The target is a DNA transformation protein from Gammaproteobacteria, or possibly one domain of it: MLHSLNEVDFTERVLQLIPGADRVQLRRMFGGVGLFEHNAMFAIAVNDQLYLKADATTRTEFERRGLERFHYDTNDQSLTLDFYHAPAEVFRHNRDMALWVNRARAAAFRGKTNAANH

The starting binder is a nanobody, numbered sequentially along its chain: QVQLQESGGGLEQPGGSLRLSCATSGVTPSRYSLGWYRQAPGKQRELVATFTRFGPPNYADFVEGRFTISRDNAKNTVYLQMNGLRPEDTAVYYCHAFRLNLEELKILMYWGQGTQVTVSS

A model of the two together, with the target as the first chain:
Amino acid sequence: MLHSLNEVDFTERVLQLIPGADRVQLRRMFGGVGLFEHNAMFAIAVNDQLYLKADATTRTEFERRGLERFHYDTNDQSLTLDFYHAPAEVFRHNRDMALWVNRARAAAFRGKTNAANH
Amino acid sequence: QVQLQESGGGLEQPGGSLRLSCATSGVTPSRYSLGWYRQAPGKQRELVATFTRFGPPNYADFVEGRFTISRDNAKNTVYLQMNGLRPEDTAVYYCHAFRLNLEELKILMYWGQGTQVTVSS
Repeated sequence: MLHSLNEVDFTERVLQLIPGADRVQLRRMFGGVGLFEHNAMFAIAVNDQLYLKADATTRTEFERRGLERFHYDTNDQSLTLDFYHAPAEVFRHNRDMALWVNRARAAAFRGKTNAANH
Repeated sequence: QVQLQESGGGLEQPGGSLRLSCATSGVTPSRYSLGWYRQAPGKQRELVATFTRFGPPNYADFVEGRFTISRDNAKNTVYLQMNGLRPEDTAVYYCHAFRLNLEELKILMYWGQGTQVTVSS
């Protein structure tokens, strides 16, 4: 099945800008592409937007900037995930992409560690 | 088979210039993004400059207009012109090829062996 040129181009741009993209695994998730590291999803690329994993430690950073939470709605389900729209500066400054992606990686890792503690 | 071979590194004075070259084979510009990364001792490998498929090249913030990426398709060679060199530019510089295959959900990354750039203090 052929992918949209817009989807390929956007996902490529994200991967070119994030540090350590060689460690990323891709999966189809939520109508787009989920970005995983060590089996933990830290980002979603969907509809030409990037969403980043948050948790109790980092959520305020997104909310303070008015960044919207990711919602996934289908005919059969409505799902709210702890992922937020990336701030626009991540596409303008390599330093900002690194900051926000590494924050998302840490949140994803904390979630994996908490699940594994049972 | 993608092969990347860097050359042109060396020792320079602050404010000096170097031109790095990357001989490429097995890459098609319509399918691969080519670029340069660097790794200084004790640091993670970081983007320096990359071609994009649709638009101007992308440069890291620290480049500050001092470096220029270019390509000669007749010679299958990518260049990094480095001007205004600073001691903090000291690093191993790597040629990099990247392809995303979303149909197979694969990220394909290829690296050269690197060329050392040293800028004296």

All structures and binding outcomes here come from computed models of the interface, not from measurement.

The first candidate is p.Arg53His + p.Leu102Thr. In CDR2, Arg53 forms salt bridges with target Asp9 and Glu12; in CDR3, Leu102 rests against target His3, Glu7, Val8 and Val33. The pair is predicted to weaken binding greatly, so the starting nanobody remains the working design. His53 manages only a hydrogen bond to Asp9, while Thr102 keeps Val8 and gains a backbone hydrogen bond to target Arg28. Losing charge pairing on an acidic helix is a plausible cost, though the two mutations cannot be separated.

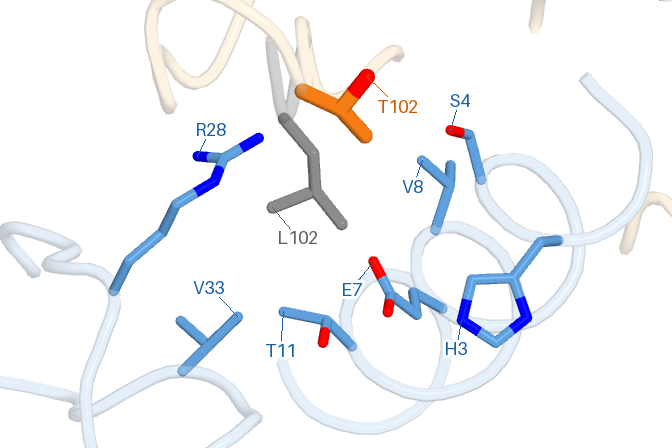
p.Leu102Thr near target His3, Val8, Arg28 and Val33, with the old side chain gray, the new one orange and target residues blue. Each close-up shows one of several predicted models, with close polar atoms joined by dashes; a bond that most other predictions lack is treated as absent in the text.

Next, p.Glu103Met replaces a CDR3 glutamate that lies against target His3. Calculations indicate that it disfavors complex formation, and it is dropped. Met103 finds no lasting partner, and the neighboring binder Leu102 also loses its packing with His3, so the glutamate may help settle this stretch of loop.

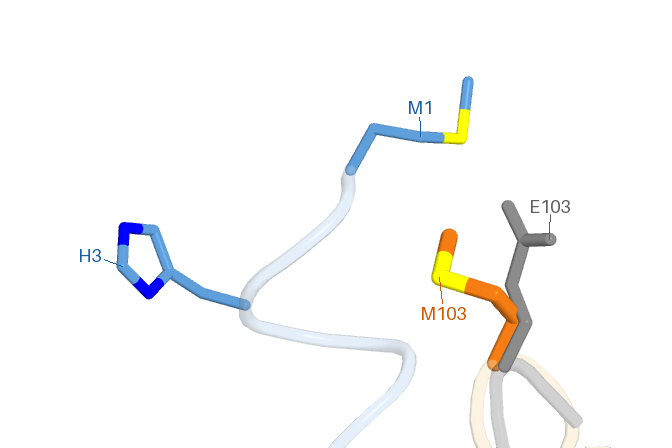
p.Glu103Met beside target Met1 and His3.

With p.Arg53Gly + p.Leu102Ala, the salt-bridging arginine and the leucine at target Val8 and Val33 both become very small residues. Modelling places this candidate far below the working design. It yields no reliable bound arrangement, perhaps because charge pairing and nonpolar surface disappear together.

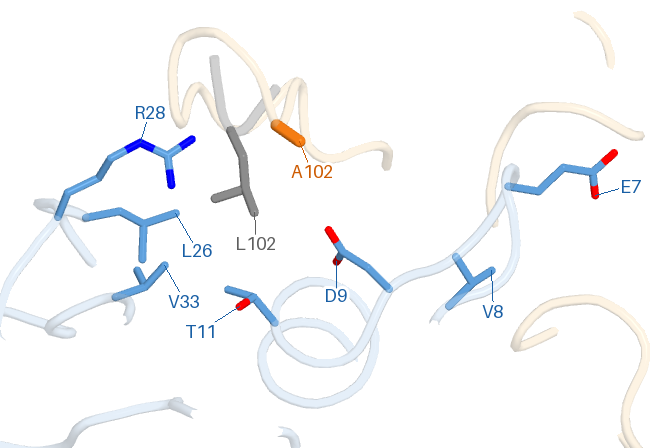
p.Leu102Ala with target Glu7, Val8, Leu26 and Val33.

In p.Tyr59His + p.Met109Tyr, the CDR2 tyrosine being replaced only grazes target Asn94, while the CDR3 methionine lies across target Ala21 and Asp22. In the modelled complex, the variant reduces affinity and is set aside. His59 holds no contact, whereas Tyr109 keeps both neighbors and adds a hydrogen bond to the Ala21 backbone. These contacts offer little explanation for the decline.

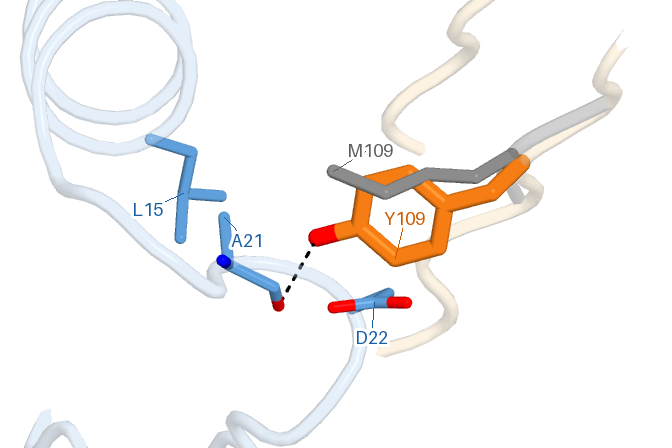
p.Met109Tyr beside target Leu15, Ala21 and Asp22.

The candidate p.Leu105Tyr + p.Met109Lys changes that methionine again, along with a CDR3 leucine lying along the target strand at Leu26, Arg27 and Arg28. Its predicted class is affinity-reducing. Tyr105 covers the same strand residues, and Lys109 forms a salt bridge with Asp22 but leaves Ala21. Elsewhere, binder Ile107 loses target Val24, and binder Ser33 switches from target Gln16 to Glu12. The new charge pair apparently does not repay the other changes.

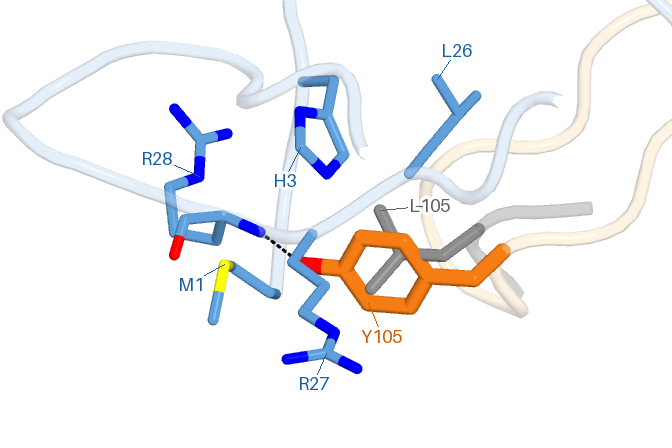
p.Leu105Tyr along target Leu26, Arg27 and Arg28.

Still on the starting sequence, p.Arg53Pro + p.Leu105Trp replaces the arginine paired with target Asp9 and Glu12 and the leucine on the strand. Binding is predicted to weaken sharply, and the binder cannot be placed with any certainty. Proline removes the charge and constrains CDR2, while tryptophan may be too bulky; either could be responsible.

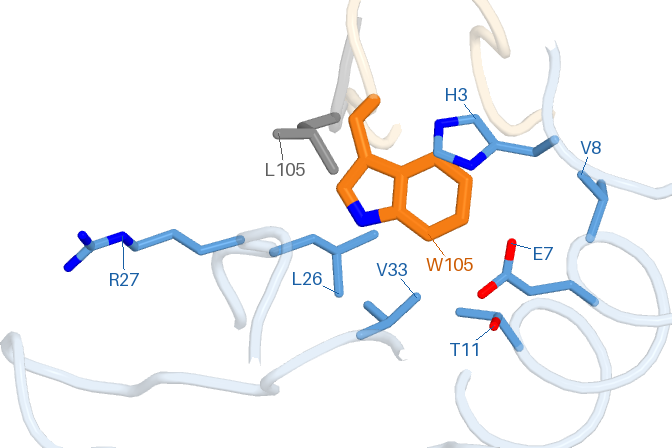
p.Leu105Trp with target Leu26, Arg27 and Val33.

The single mutation p.Leu100Ile alters a CDR3 residue that sits against Thr11, Glu12 and Leu15 of the target helix. Calculations indicate that it favors complex formation, and this becomes the working design. Ile100 trades Leu15 for target Val8 and makes a backbone hydrogen bond to Glu12, while framework Tyr37 gains a hydrogen bond to the backbone of target Gln16. Branching closer to the main chain probably seats the loop better on the helix without sacrificing hydrophobicity.

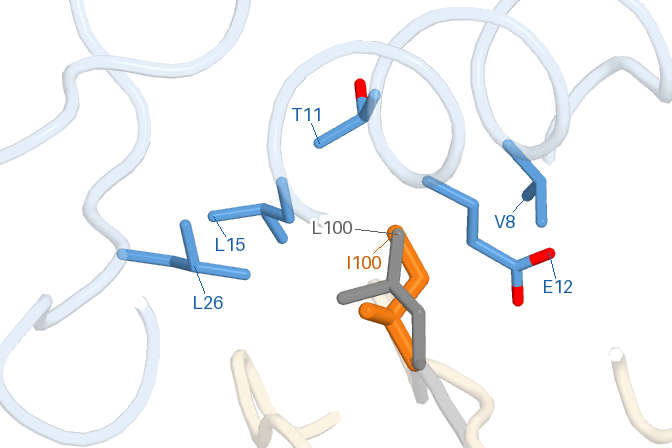
p.Leu100Ile among target Val8, Thr11, Glu12 and Leu15.

On that background comes p.Ser33Thr + p.Leu102Phe. The CDR1 serine hydrogen-bonds to target Gln16, and Leu102 now touches target Glu7, Val8 and Val33. The prediction puts this candidate well beneath the working design, a large setback. Thr33 merely brushes Glu12 and Gln16, Phe102 shifts to target His3, Val8 and Thr11, and binder Ile100 loses Val8. The missing hydrogen bond, crowding by the ring, or both could account for it.

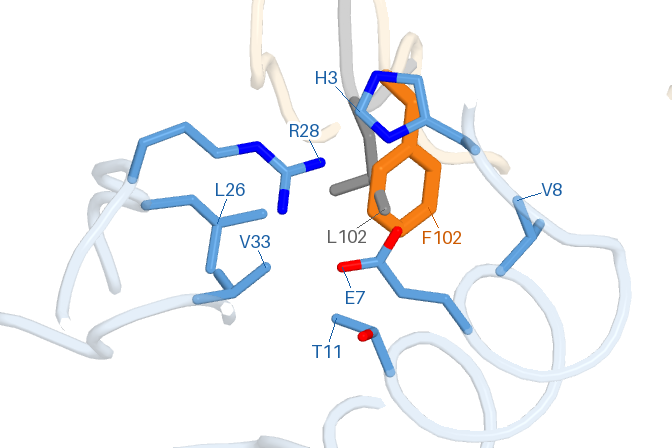
p.Leu102Phe near target His3, Val8, Thr11 and Val33.

The pair p.Phe54Met + p.Leu102Arg replaces the same leucine and a CDR2 ring that leans on target Asp9. In the modelled complex it lowers affinity, and neither mutation is kept. Arg102 gains a salt bridge to Asp9 and a backbone hydrogen bond to target Arg28, but gives up Glu7 and Val33. Met54 drifts out of contact, suggesting that a flexible chain substitutes poorly for the ring.

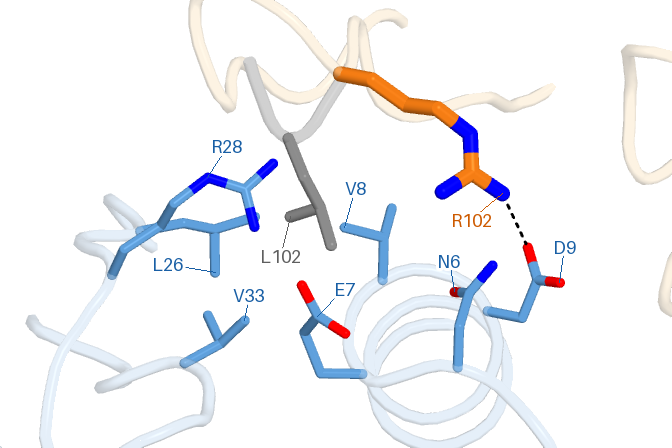
p.Leu102Arg near target Val8, Asp9, Arg28 and Val33.

Two residues facing target Gln16 change in p.Ser33Asn + p.Phe98Leu: the serine that hydrogen-bonds to it, and a CDR3 phenylalanine spanning target Glu12, Leu15 and Gln16. The computed verdict is affinity-enhancing, and both mutations enter the working design. Asn33 hydrogen-bonds to Glu12 and lies against Gln16, while Leu98 retains only Glu12 and Leu15. Binder Thr50 and the backbone of binder Phe51 now reach Gln16, and framework Asp61 hydrogen-bonds to target His93. The smaller leucine may leave room for CDR1 and CDR2 to close around the glutamine.

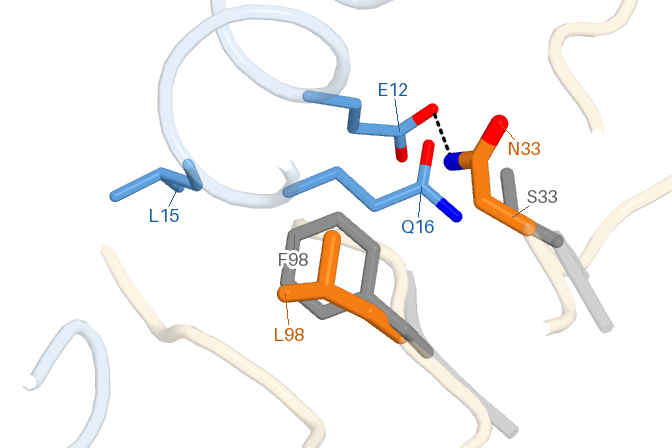
p.Ser33Asn + p.Phe98Leu facing target Glu12, Leu15 and Gln16.

Next, p.Leu98Glu + p.Leu105Asp puts acids in place of the leucine at target Glu12 and Leu15 and the one at target Leu26 and Arg27. Predicted binding falls steeply, and no dependable model of the complex emerges. Glu98 would face another carboxylate, and both charges would have to shed water beside target leucines, a cost that nearby Arg27 seemingly cannot offset.

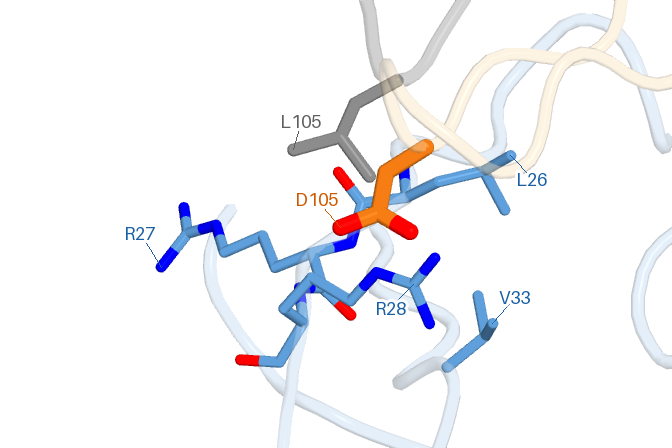
p.Leu105Asp laid onto the earlier design's pose, beside target Leu26, Arg27 and Arg28.

In p.Gly55Tyr + p.Ile107Thr, the CDR2 glycine has no regular partner, whereas the CDR3 isoleucine nestles among target Leu15, Val24 and Leu26. Calculations indicate that the pair disfavors complex formation, so it is discarded. Tyr55 reaches target Asp9 and Arg13, but Thr107 only skims the two leucines, and binder Phe51 loses its bond to Gln16. A smaller, polar residue probably covers this hydrophobic patch poorly, although replacing the glycine could also strain CDR2.

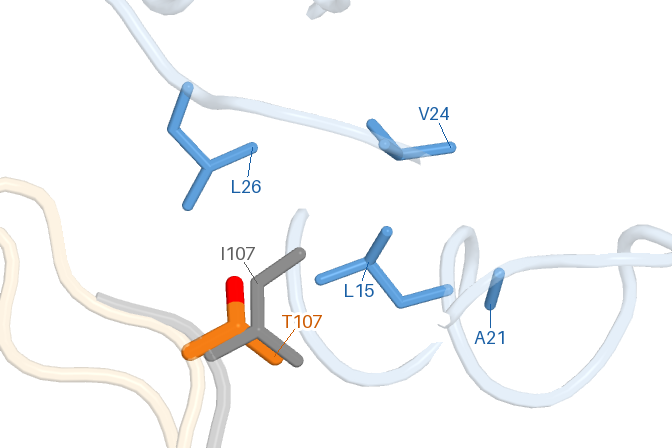
p.Ile107Thr among target Leu15, Val24 and Leu26.

Taken alone, p.Leu102Pro tests the leucine at target Glu7, Val8 and Val33. Modelling places it roughly level with the working design, which keeps its leucine. Pro102 gives up those contacts but makes a backbone hydrogen bond to target Arg28, while binder Ile100 picks up Leu15 and binder Leu105 picks up Arg28. The leucine's packing thus seems replaceable, perhaps because a stiffer loop compensates.

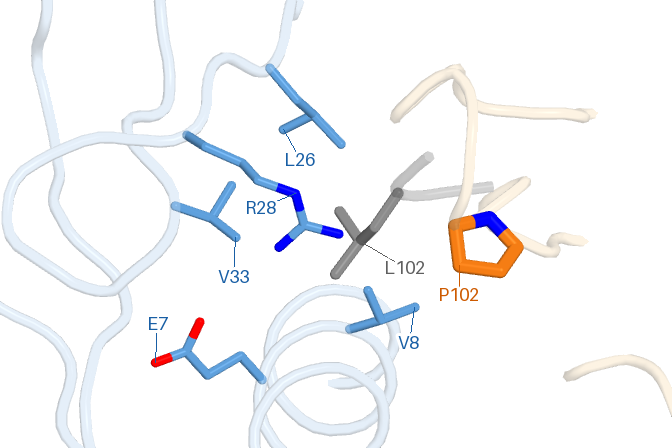
p.Leu102Pro near target Glu7, Val8, Arg28 and Val33.

The candidate p.Pro56Val + p.Leu105Met exchanges a CDR2 proline in glancing contact with target Met1 and the leucine against target Leu26 and Arg27. In the modelled complex it raises affinity, and both mutations are carried forward. Val56 stays clear of the target, and Met105 keeps the same two partners. Framework Leu47 gains target Leu17, although the bond from binder Phe51 to Gln16 goes. The contacts do not settle the cause; a freer CDR2 or a more adaptable side chain on the strand might contribute.

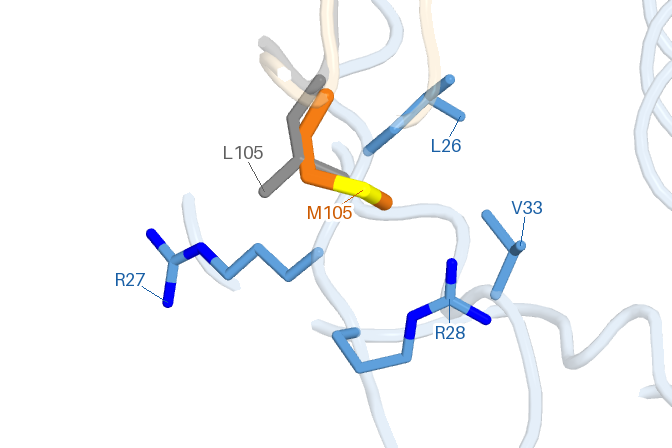
p.Leu105Met along target Leu26, Arg27 and Arg28.

Both mutations in p.Thr50Gln + p.Arg53Pro fall in CDR2. Thr50 hydrogen-bonds to target Arg13 and touches Gln16, and Arg53 still pairs with target Asp9 and Glu12. The computed classification is strongly affinity-reducing, with no trustworthy placement of the binder. Every candidate lacking Arg53 has fallen far, which points to its salt bridges, although each carries a second mutation.

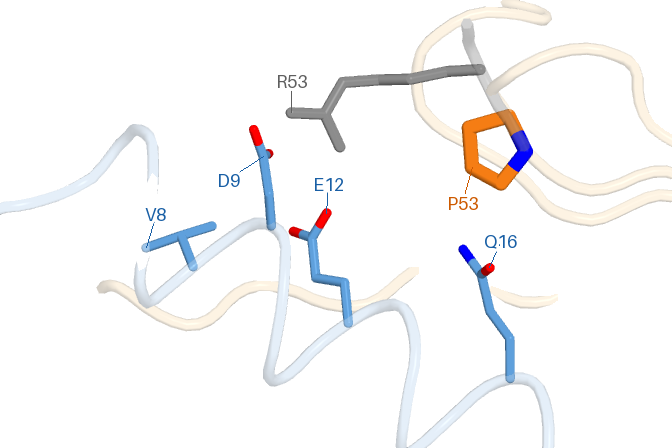
p.Arg53Pro facing target Asp9, Glu12 and Gln16.

The reversion p.Leu98Phe restores the original ring where leucine touches target Glu12 and Leu15. It is predicted to weaken binding, so leucine stays. Phe98 regains target Gln16, but three other binder contacts vanish: the Leu34 backbone with Gln16, Leu47 with Leu17, and the Asp61 hydrogen bond with His93. This isolates a preference for leucine in the present background, probably because the ring keeps the rest of the nanobody from settling in.

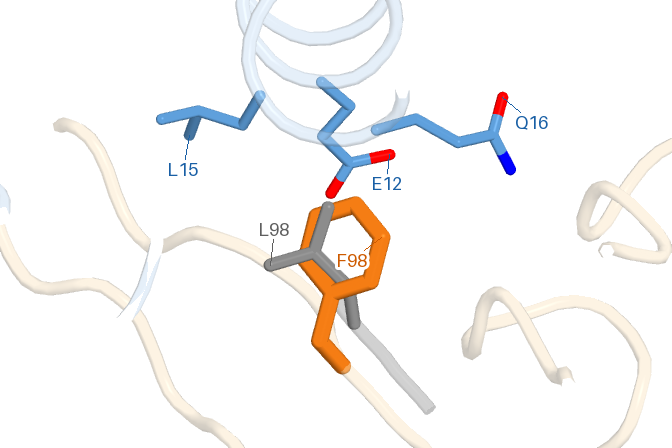
p.Leu98Phe against target Glu12, Leu15 and Gln16.

With p.Leu102Tyr + p.Met109Asp, the residues replaced are the leucine at target Glu7, Val8 and Val33 and the methionine over target Ala21 and Asp22. Calculations indicate that this heavily disfavors complex formation, leaving the binding mode unresolved. Asp109 would probably repel Asp22, and Tyr102 may be as awkward a fit as phenylalanine appeared to be.

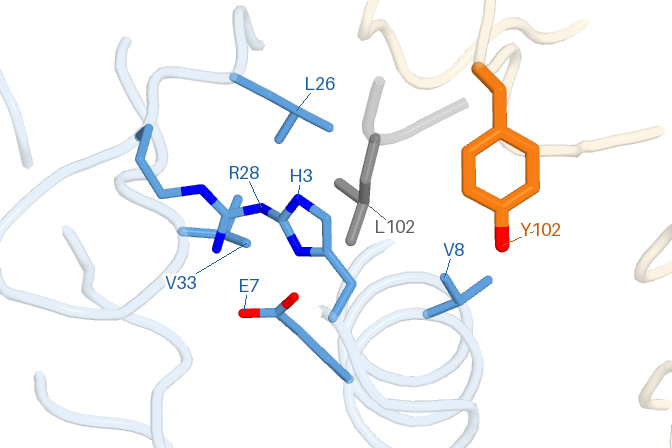
p.Leu102Tyr laid onto the earlier design's pose, near target Glu7, Val8 and Val33.

In p.Phe54Asn + p.Ile100Met, the ring on target Asp9 changes together with the isoleucine, which now touches target Val8, Thr11, Glu12 and Leu26. The prediction ranks this candidate below the working design. Asn54 hydrogen-bonds to Asp9 and Met100 keeps all the isoleucine's partners, but binder Leu102 slips from Glu7 and Val33 toward target Arg28. The unbranched methionine may brace the loop less well, or the ring may be missed.

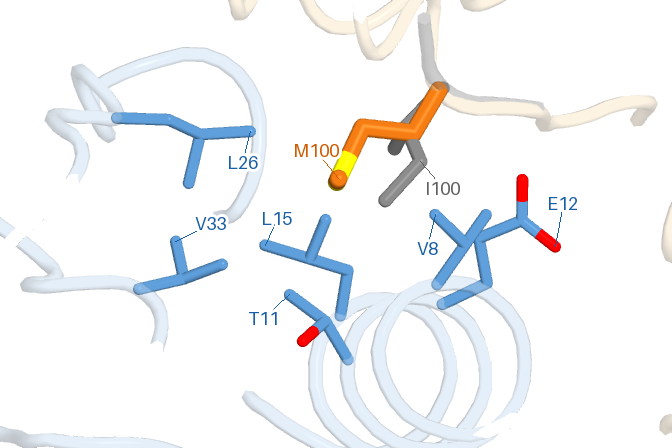
p.Ile100Met among target Val8, Thr11, Glu12 and Leu26.

The best design overall carries p.Ser33Asn + p.Pro56Val + p.Phe98Leu + p.Leu100Ile + p.Leu105Met. It is predicted to bind far better than the starting nanobody, with a confidently modelled interface.

Its sequence is: QVQLQESGGGLEQPGGSLRLSCATSGVTPSRYNLGWYRQAPGKQRELVATFTRFGVPNYADFVEGRFTISRDNAKNTVYLQMNGLRPEDTAVYYCHALRINLEEMKILMYWGQGTQVTVSS

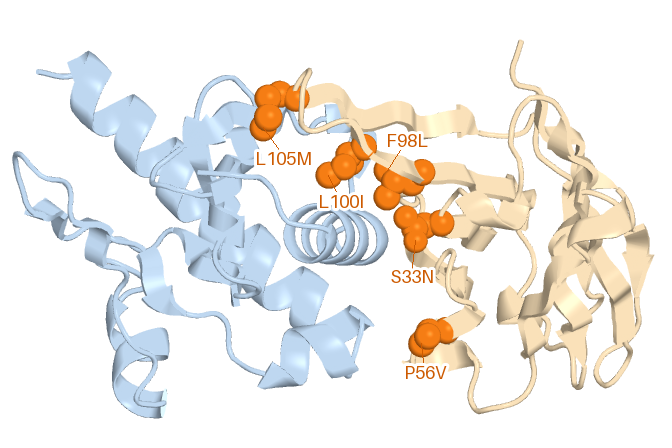
The whole final complex, with the target pale blue, the binder pale orange and side chains that differ from the start as orange spheres.

The predictions favor a binder that grips the target helix from Val8 to Leu17 with both polar and nonpolar groups. On the polar side, they favor Arg53 against target Asp9 and Glu12, the Phe54 ring beside it, and compact hydrogen-bonding residues, Asn33 and Thr50, around target Glu12, Arg13 and Gln16. Framework Tyr37, Leu47 and Asp61 extend the contact to target Gln16, Leu17 and His93.

In CDR3, they favor medium-sized aliphatic side chains. Ile100 and Leu98, both against the helix, have the clearest support because each is tested alone. Ile107 covers target Leu15, Val24 and Leu26, Met105 follows the strand, and Met109 lies over target Ala21 and Asp22. Position 102 accepts leucine or proline, and glutamate is preferred to methionine at 103.

The models argue against losing Arg53, placing acids at binder positions 98, 105 or 109, making 107 polar, and putting aromatic rings at 98, 102 or 105, though most of these warnings rest on paired mutations. Candidates that add a salt bridge or hydrogen bond while disturbing existing contacts repeatedly fall short, so the predictions favor modest changes of shape that let the whole binding face settle.